Antibody variants against 5-carboxymethyl-2-hydroxymuconate isomerase

An aspartate, set between a phenylalanine and a proline in a surface loop, marked this site on the 5-carboxymethyl-2-hydroxymuconate isomerase of Salinivibrio. Two helices and a second loop supplied most of the remaining surface.

Target sequence: MPHLVMEYTDALAERVNIDQLVDDLHRAAIATGSFDPEALKSRAVPCGVWRVGAQADRSEFVHVEFRLLAGRSAQQKEAISDALTAPLREHAGHVSSLTVEVRDMDTNSYRKWVGDKQAM

Starting antibody Fv: VH: EVQLVESGAEVKKPGSSVKVSCMASGGSVRLNVYSWVRQAPGQGLEWMGGIFENYRLINYAQKFQGRVTITADASTSTVYMELSSLRSEDTAVYYCARLEFTEDDDIYKHFMGVWGQGTTVTVSS VL: QSALTQPASLSGSPGQSITISCSGSSSIFADYSYLSWYQQHPGKAPKLIIYDASKRASGVSDRLSGSKSGTTASLTISGLQAEDEADYYCSSTRRLLSTVFGGGTKLTVL

Computed backbone of the complex, before any changes:
Amino acid sequence: MPHLVMEYTDALAERVNIDQLVDDLHRAAIATGSFDPEALKSRAVPCGVWRVGAQADRSEFVHVEFRLLAGRSAQQKEAISDALTAPLREHAGHVSSLTVEVRDMDTNSYRKWVGDKQAM
Amino acid sequence: EVQLVESGAEVKKPGSSVKVSCMASGGSVRLNVYSWVRQAPGQGLEWMGGIFENYRLINYAQKFQGRVTITADASTSTVYMELSSLRSEDTAVYYCARLEFTEDDDIYKHFMGVWGQGTTVTVSS
Amino acid sequence: QSALTQPASLSGSPGQSITISCSGSSSIFADYSYLSWYQQHPGKAPKLIIYDASKRASGVSDRLSGSKSGTTASLTISGLQAEDEADYYCSSTRRLLSTVFGGGTKLTVL
Repeated sequence: MPHLVMEYTDALAERVNIDQLVDDLHRAAIATGSFDPEALKSRAVPCGVWRVGAQADRSEFVHVEFRLLAGRSAQQKEAISDALTAPLREHAGHVSSLTVEVRDMDTNSYRKWVGDKQAM
Repeated sequence: EVQLVESGAEVKKPGSSVKVSCMASGGSVRLNVYSWVRQAPGQGLEWMGGIFENYRLINYAQKFQGRVTITADASTSTVYMELSSLRSEDTAVYYCARLEFTEDDDIYKHFMGVWGQGTTVTVSS
Repeated sequence: QSALTQPASLSGSPGQSITISCSGSSSIFADYSYLSWYQQHPGKAPKLIIYDASKRASGVSDRLSGSKSGTTASLTISGLQAEDEADYYCSSTRRLLSTVFGGGTKLTVL
């Protein structure tokens, strides 16, 4: 049920291995032990058109949003955001803005269907 | 039911290395977290490190960083702990343990539910 | 020095109740940390008795109970019996691959 989404300015891929960064974020989230590791879905979304404040140059950013069902404490969510910060800094420490946000999903409206793997 | 069966007792000289095995019968070494815990004679339990093979997650206690290596071999369902540069104070019983979990309110909670029988390693000159 | 502090030894008479304390820092006792208790008889591997601070493992007597308040966890054994004579360890797992043990408490039943 958790979803990890990394939005990044697409120039980042010139210096950063995006596939490895997503893998490192995925593994960092799992290491918290807070959820079923098989339920985590992680992805990266390139931004081809972006602006950062009033800057004229092509300043870069990376923003990670981690979504999970509501019910966790502020401490639990802070632990997740702290865990995700390390791989971001390791891969993209040259970037002017690295941010992480943990967001609650609405438990009452969330639906999940698990398909039968053998029926494929 | 999962059982953890460790390798036999070892007698080692200072400066050498030891590699202890832990075979998981009836379970998966890739899909579960395994820890190594040691206990010196008359002393308490000391966590050494652990592995979650499927996700290539490995961590060691700071005290053992640089001397301990934990690996897993899914084809033989075995987890290994290797400790190098042995000293007399490394004389201990070495346990492997598998973390188990329960889900409560969609939150996973973890504990060492399955333990090996322990492997005695004696380091003497 | 363990990050989790337990008394080194305690004793009690058969039929009494005894409580073993385990205290540590606020980070060790944060909501993302899961407290467990292990019992170890001489020459045996540790055995899980309490997980998630207060839940009994399968097959564990209801004479054993756990609780957590603030930065202290407690294991209470009521109606002490000779078989309760063992070493007891509290443990905190903050992440899957980050576990600490208390120094252990030797319980003697006199």

All structures and outcomes were computed by structure prediction, and none was measured. H: and L: mark the antibody's heavy and light chains, each numbered sequentially, and unprefixed residues belong to the target. Each mutant was compared with the parent sequence, the best design up to that point.

The first mutant was H:L57T/H:D106E/H:I107M/H:Y108R. H:Leu57 had rested on Arg27, Ile30 and Ala31, H:Asp106 had touched Met1 and Arg72, H:Ile107 had met Arg72, and H:Tyr108 had covered Phe35 and Asp36, hydrogen bonding to the latter. The set was predicted to impair binding severely. No reliable pose emerged to show which replacement mattered.

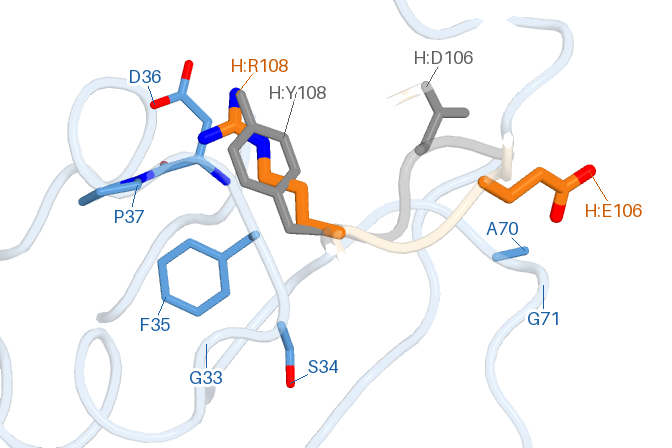
H:Y108R/H:D106E laid onto the parent pose near Phe35, Asp36 and Gly71, with old side chains gray, new ones orange and target residues blue. Only one of the repeated predictions is pictured each time, with dashes for its possible hydrogen bonds; the text follows the consensus of the predictions, so the two can differ.

H:F52D/H:Y55W/L:D31M changed two CDR-H2 rings that lay against Ile30 and Pro37, plus an aspartate that hydrogen bonded to Ser73, Gln75 and Gln76. Predicted binding was greatly impaired, and the pose was uncertain. A carboxylate beside nonpolar Ile30 and Pro37 was one plausible cost.

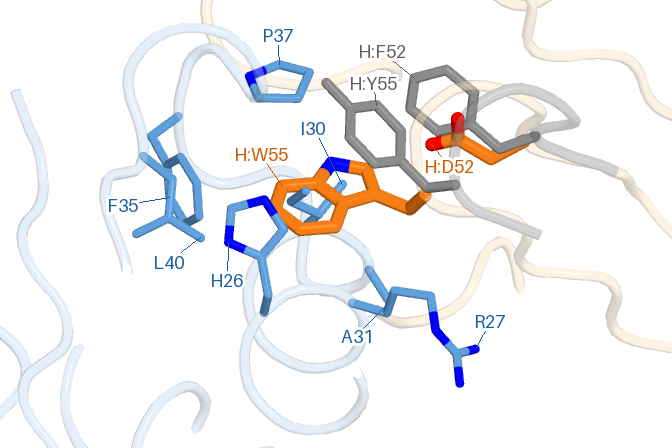
H:Y55W/H:F52D overlaid on the parent pose by Ile30 and Pro37.

H:Y108N replaced only the tyrosine over Phe35 and Asp36. It was predicted to impair binding sharply, leaving no dependable pose. Asparagine can hydrogen bond, but was probably too short to cover the loop and reach Asp36.

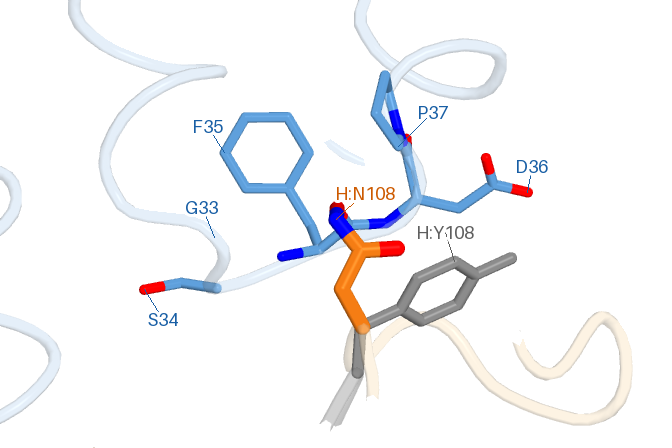
H:Y108N beside Phe35 and Asp36.

H:Y108M exchanged the same tyrosine for a flexible, nonpolar side chain. The model predicted impaired binding and could not place the antibody with confidence. Methionine might retain some packing, but could donate no hydrogen bond to Asp36.

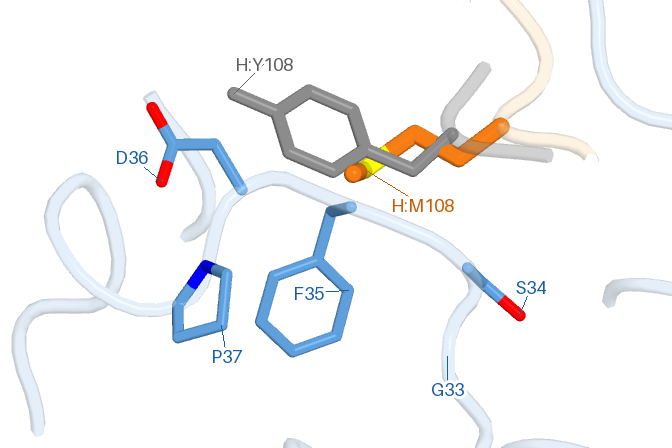
H:Y108M beside Phe35 and Asp36.

In H:Y55K/L:Y32F/L:L96I, the old residues were H:Tyr55 on Ile30 and Pro37, L:Tyr32 on Gln75, Gln76 and Ala79, and L:Leu96 on Ala31 and Gly33, with a main-chain hydrogen bond to Ala31. A large impairment of binding was predicted. The pose was unresolved, though lysine may have suited the nonpolar patch poorly, especially near Arg27.

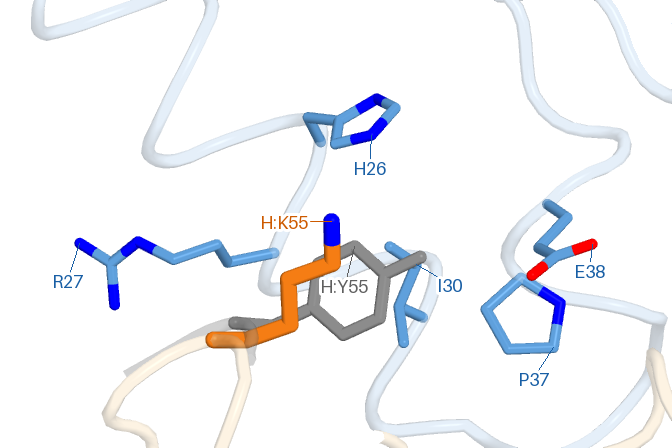
H:Y55K overlaid on the parent pose near Arg27, Ile30 and Pro37.

H:F52Y/L:D31Y/L:Y32R altered the phenylalanine on Ile30 and Pro37 and the CDR-L1 pair facing Ser73, Gln75, Gln76 and Ala79. This was predicted to impair binding. With no trustworthy pose, the cause remained unclear.

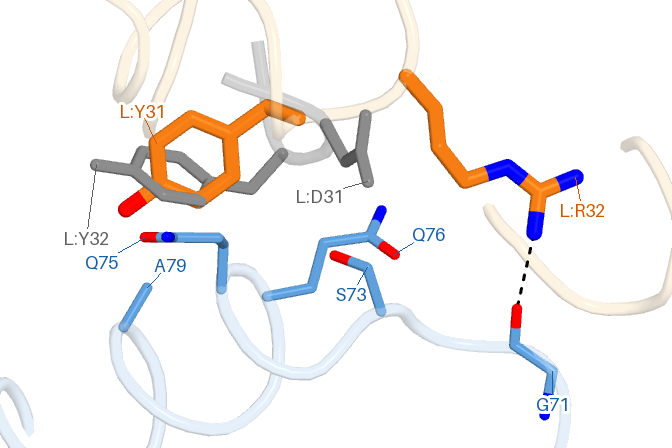
L:D31Y/L:Y32R near Ser73, Gln75 and Gln76.

H:Y108R, on its own, replaced the tyrosine that hydrogen bonded to Asp36. It was predicted to improve binding and became the parent sequence. Arginine kept the packing on Phe35 and Asp36, formed a salt bridge with Asp36 and made a main-chain hydrogen bond with Ser34. Its long stem and charged tip likely supplied both coverage and a partner for the carboxylate. The first mutant's loss therefore probably involved its other replacements.

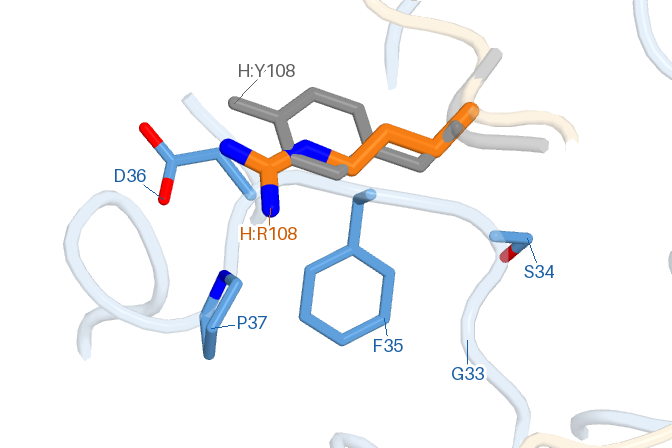
H:Y108R with Ser34, Phe35 and Asp36.

H:R108P/L:A30M/L:D31P changed that arginine, an alanine against Gln75 and an aspartate now only grazing Ser73. Binding was predicted to be strongly impaired. Proline lay against Ser34 and Phe35, but the salt bridge and main-chain bond were gone, as expected for a residue lacking both a charge and a backbone NH. That probably contributed, while the new light-chain residues only brushed Gln75.

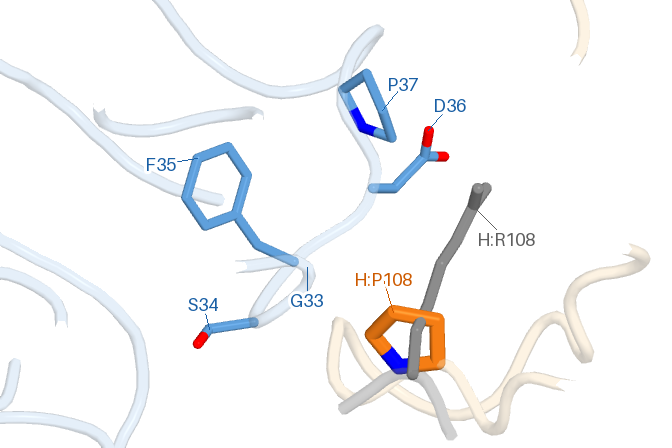
H:R108P with Ser34, Phe35 and Asp36.

H:L57V/H:I107H/L:L96F involved the leucine on Arg27, Ile30 and Ala31, the isoleucine on Gly71 and Arg72, and the leucine bonded to the Ala31 backbone. The prediction was for much impaired binding, without a settled pose. Valine may have been too short, or either ring too bulky.

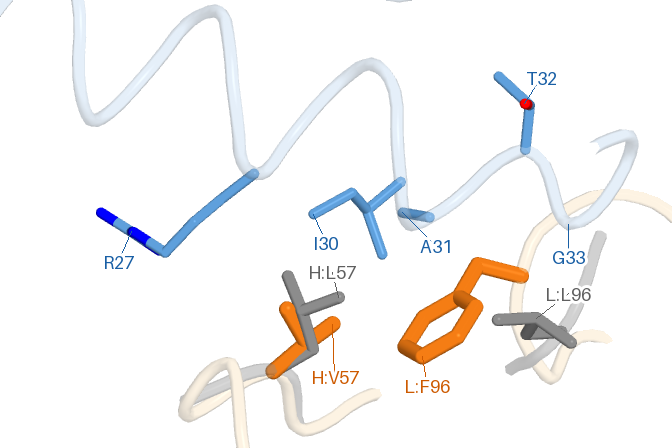
L:L96F/H:L57V overlaid on the parent pose around Ile30, Ala31 and Gly33.

In H:D105G/L:F29M/L:A30G/L:Y32H, the first two positions had no steady target contact, L:Ala30 had touched Gln75 and L:Tyr32 had touched Gln76. Together they were predicted to improve binding, and all were carried forward. L:His32 spanned Gln75, Gln76 and Ala79, L:Gly30 hardly met Gln75, and L:Arg95 gained contact with Thr32 and Ala83. The smaller ring or a more flexible loop may have improved the seating, but no replacement was isolated.

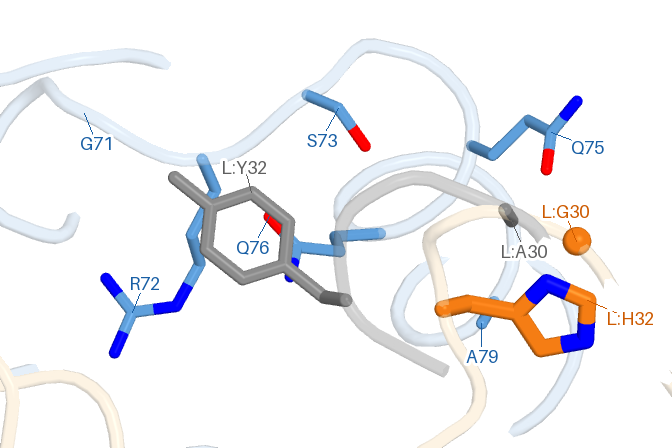
L:Y32H/L:A30G beside Gln75, Gln76 and Ala79.

H:R56D/H:I58T/L:R95T replaced an arginine paired with Asp23 but close to Arg27, an isoleucine without steady contact, and the arginine on Thr32 and Ala83. Predicted binding was essentially unchanged, and the parent sequence stayed. H:Asp56 barely reached Arg27, and L:Thr95 skimmed Ala31 and Thr32. Relief of charge repulsion may have offset the lost salt bridge.

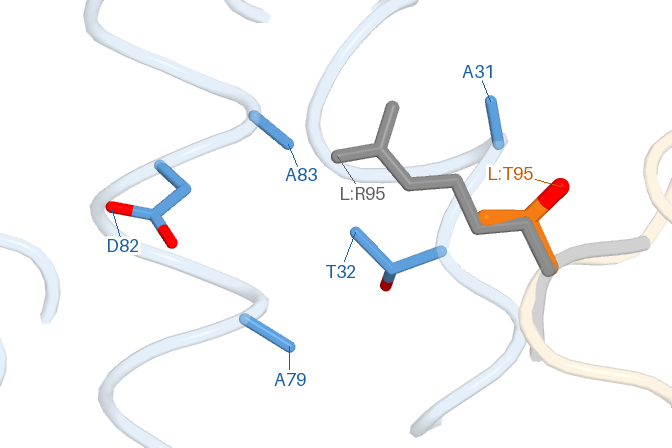
L:R95T near Ala31, Thr32 and Ala83.

H:Y55M/L:G30Y/L:H32N changed the tyrosine on Ile30 and Pro37, by now also hydrogen bonded to Glu38, along with the glycine near Gln75 and the histidine on Gln75, Gln76 and Ala79. The mutant was predicted to impair binding. H:Met55 met Arg27 and Ile30 but lost Pro37 and Glu38, and L:Asn32 made no steady contact. New packing by L:Tyr30 on Gln75 and Gln76 apparently did not compensate.

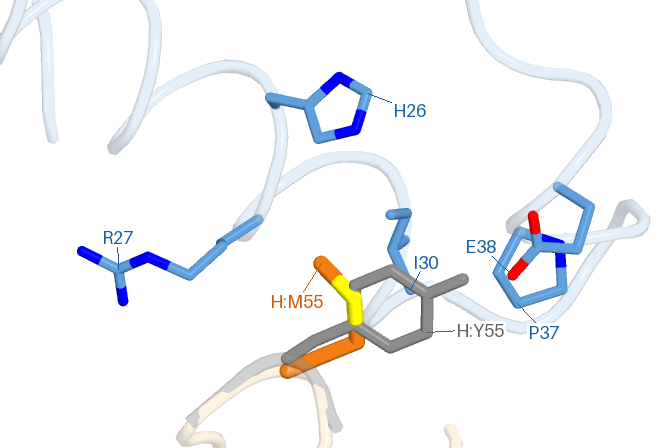
H:Y55M among Arg27, Ile30, Pro37 and Glu38.

L:L96W replaced just the CDR-L3 leucine against Ala31 and Gly33. A severe impairment of binding was predicted, with no credible pose. The indole was probably too large for a position whose backbone bonded directly to Ala31.

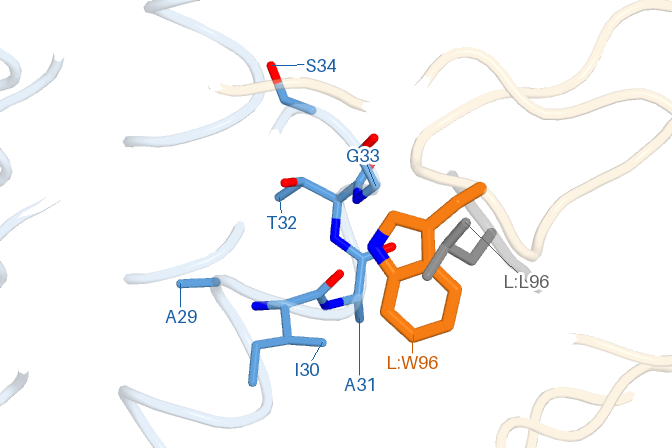
L:L96W overlaid on the parent pose at Ala31 and Gly33.

H:Y55N/H:I107V/H:R108K/L:L96Y altered the contacts with Ile30, Pro37 and Glu38, with Arg72, with the Ser34 to Asp36 stretch, and with Ala31 and Gly33, respectively. It was predicted to impair binding greatly and gave no firm pose. Another ring at L:96 was a suspect, so lysine's merit at H:108 remained unknown.

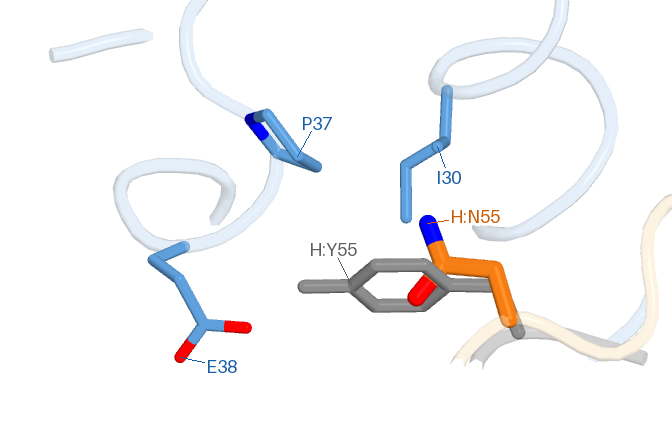
H:Y55N overlaid on the parent pose by Ile30, Pro37 and Glu38.

H:Y55V/H:R108W/L:G30Y/L:H32T replaced the tyrosine on Ile30 and Pro37, the arginine paired with Asp36, and the glycine and histidine beside Gln75. Here the predicted impairment of binding was large and the pose indeterminate. Valine could not bond to Glu38, nor tryptophan form a salt bridge, and either loss may have mattered.

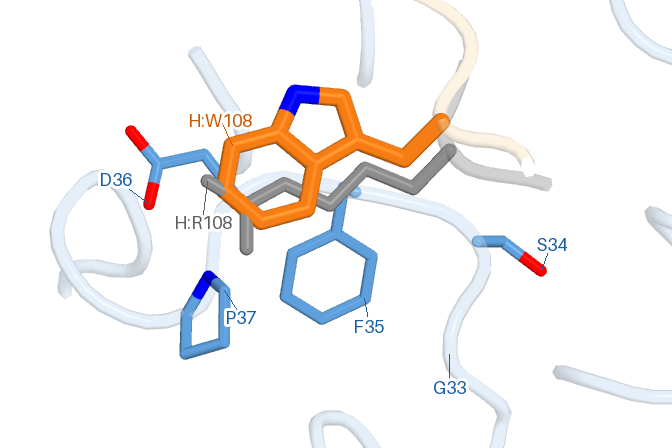
H:R108W beside Phe35 and Asp36.

L:A53V/L:T93M/L:R95T changed two residues without steady target contact and the arginine on Thr32 and Ala83. The combination was predicted to improve binding and became the parent sequence. L:Val53 and L:Met93 still made no steady contact, and L:Thr95 just grazed Ala31. L:Tyr34, however, traded its hydrogen bond to Gln76 for bonds to the backbone of Thr32 and Ser34. This suggested an indirect repositioning, which could not be credited to any one replacement.

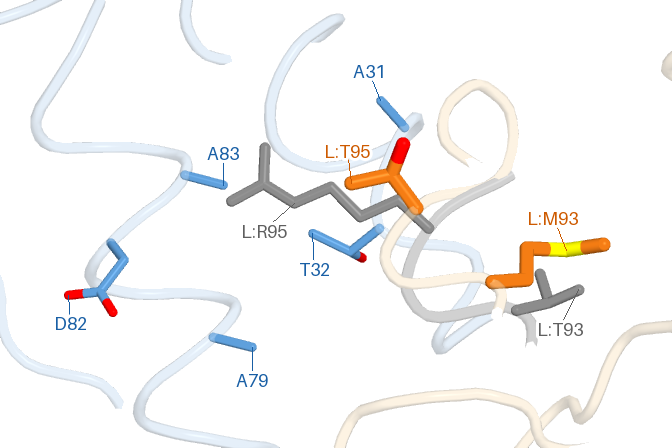
L:R95T/L:T93M near Ala31, Thr32 and Ala83.

H:L57A shortened the leucine lying across Arg27, Ile30 and Ala31. It was predicted to impair binding heavily. Alanine scarcely touched Ala31, H:Phe52 lost Pro37 and L:Asp31 lost Gln75, although L:Arg94 gained a salt bridge with Asp82. The leucine probably steadied the whole pose by filling space against the helix.

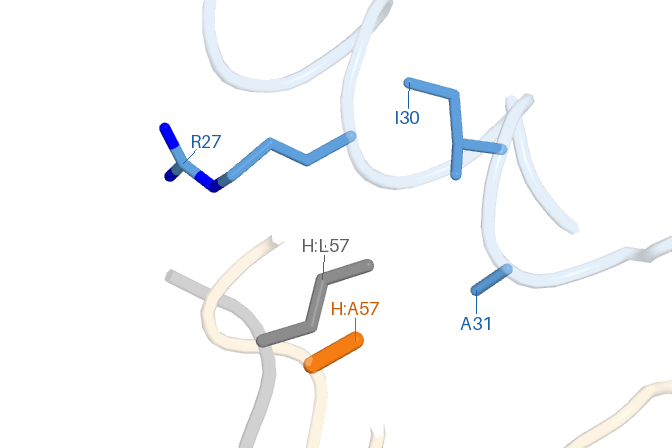
H:L57A facing Arg27, Ile30 and Ala31.

The best design carried H:D105G/H:Y108R/L:F29M/L:A30G/L:Y32H/L:A53V/L:T93M/L:R95T. Its modelled interface was confident, and it was predicted to bind far better than the starting antibody.

Final design: VH: EVQLVESGAEVKKPGSSVKVSCMASGGSVRLNVYSWVRQAPGQGLEWMGGIFENYRLINYAQKFQGRVTITADASTSTVYMELSSLRSEDTAVYYCARLEFTEDGDIRKHFMGVWGQGTTVTVSS VL: QSALTQPASLSGSPGQSITISCSGSSSIMGDHSYLSWYQQHPGKAPKLIIYDVSKRASGVSDRLSGSKSGTTASLTISGLQAEDEADYYCSSMRTLLSTVFGGGTKLTVL

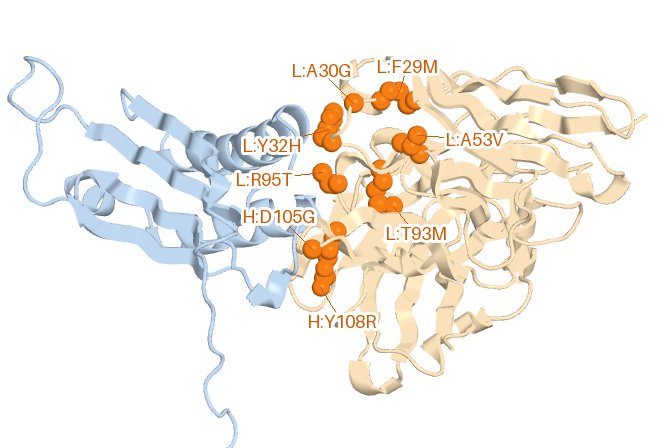
The final complex, with the target pale blue, the antibody pale orange and changed side chains as orange spheres.

The predictions favored a long, positive hydrogen-bond donor at H:108, where arginine covered Phe35 and paired with Asp36, and disfavored asparagine and methionine there. They favored leucine over alanine at H:57 against Arg27, Ile30 and Ala31, and leucine over tryptophan at L:96, where the main chain met Ala31. Those three positions had single replacements behind them.

Evidence from combined replacements pointed to keeping H:Phe52 and H:Tyr55 on Ile30 and Pro37, with the tyrosine hydroxyl reaching Glu38. The best model also held Arg72 with H:Asp106 and H:Ile107, placed L:Asp31 and L:His32 along the Gln75 to Ala79 helix, and bonded L:Tyr34 and H:His110 to target backbone between Thr32 and Ser34. The arginines at H:56 and L:95 appeared dispensable. The changes that the predictions argued against were mainly shrinking the nonpolar CDR-H2 contacts, crowding L:96 and leaving Asp36 without a partner.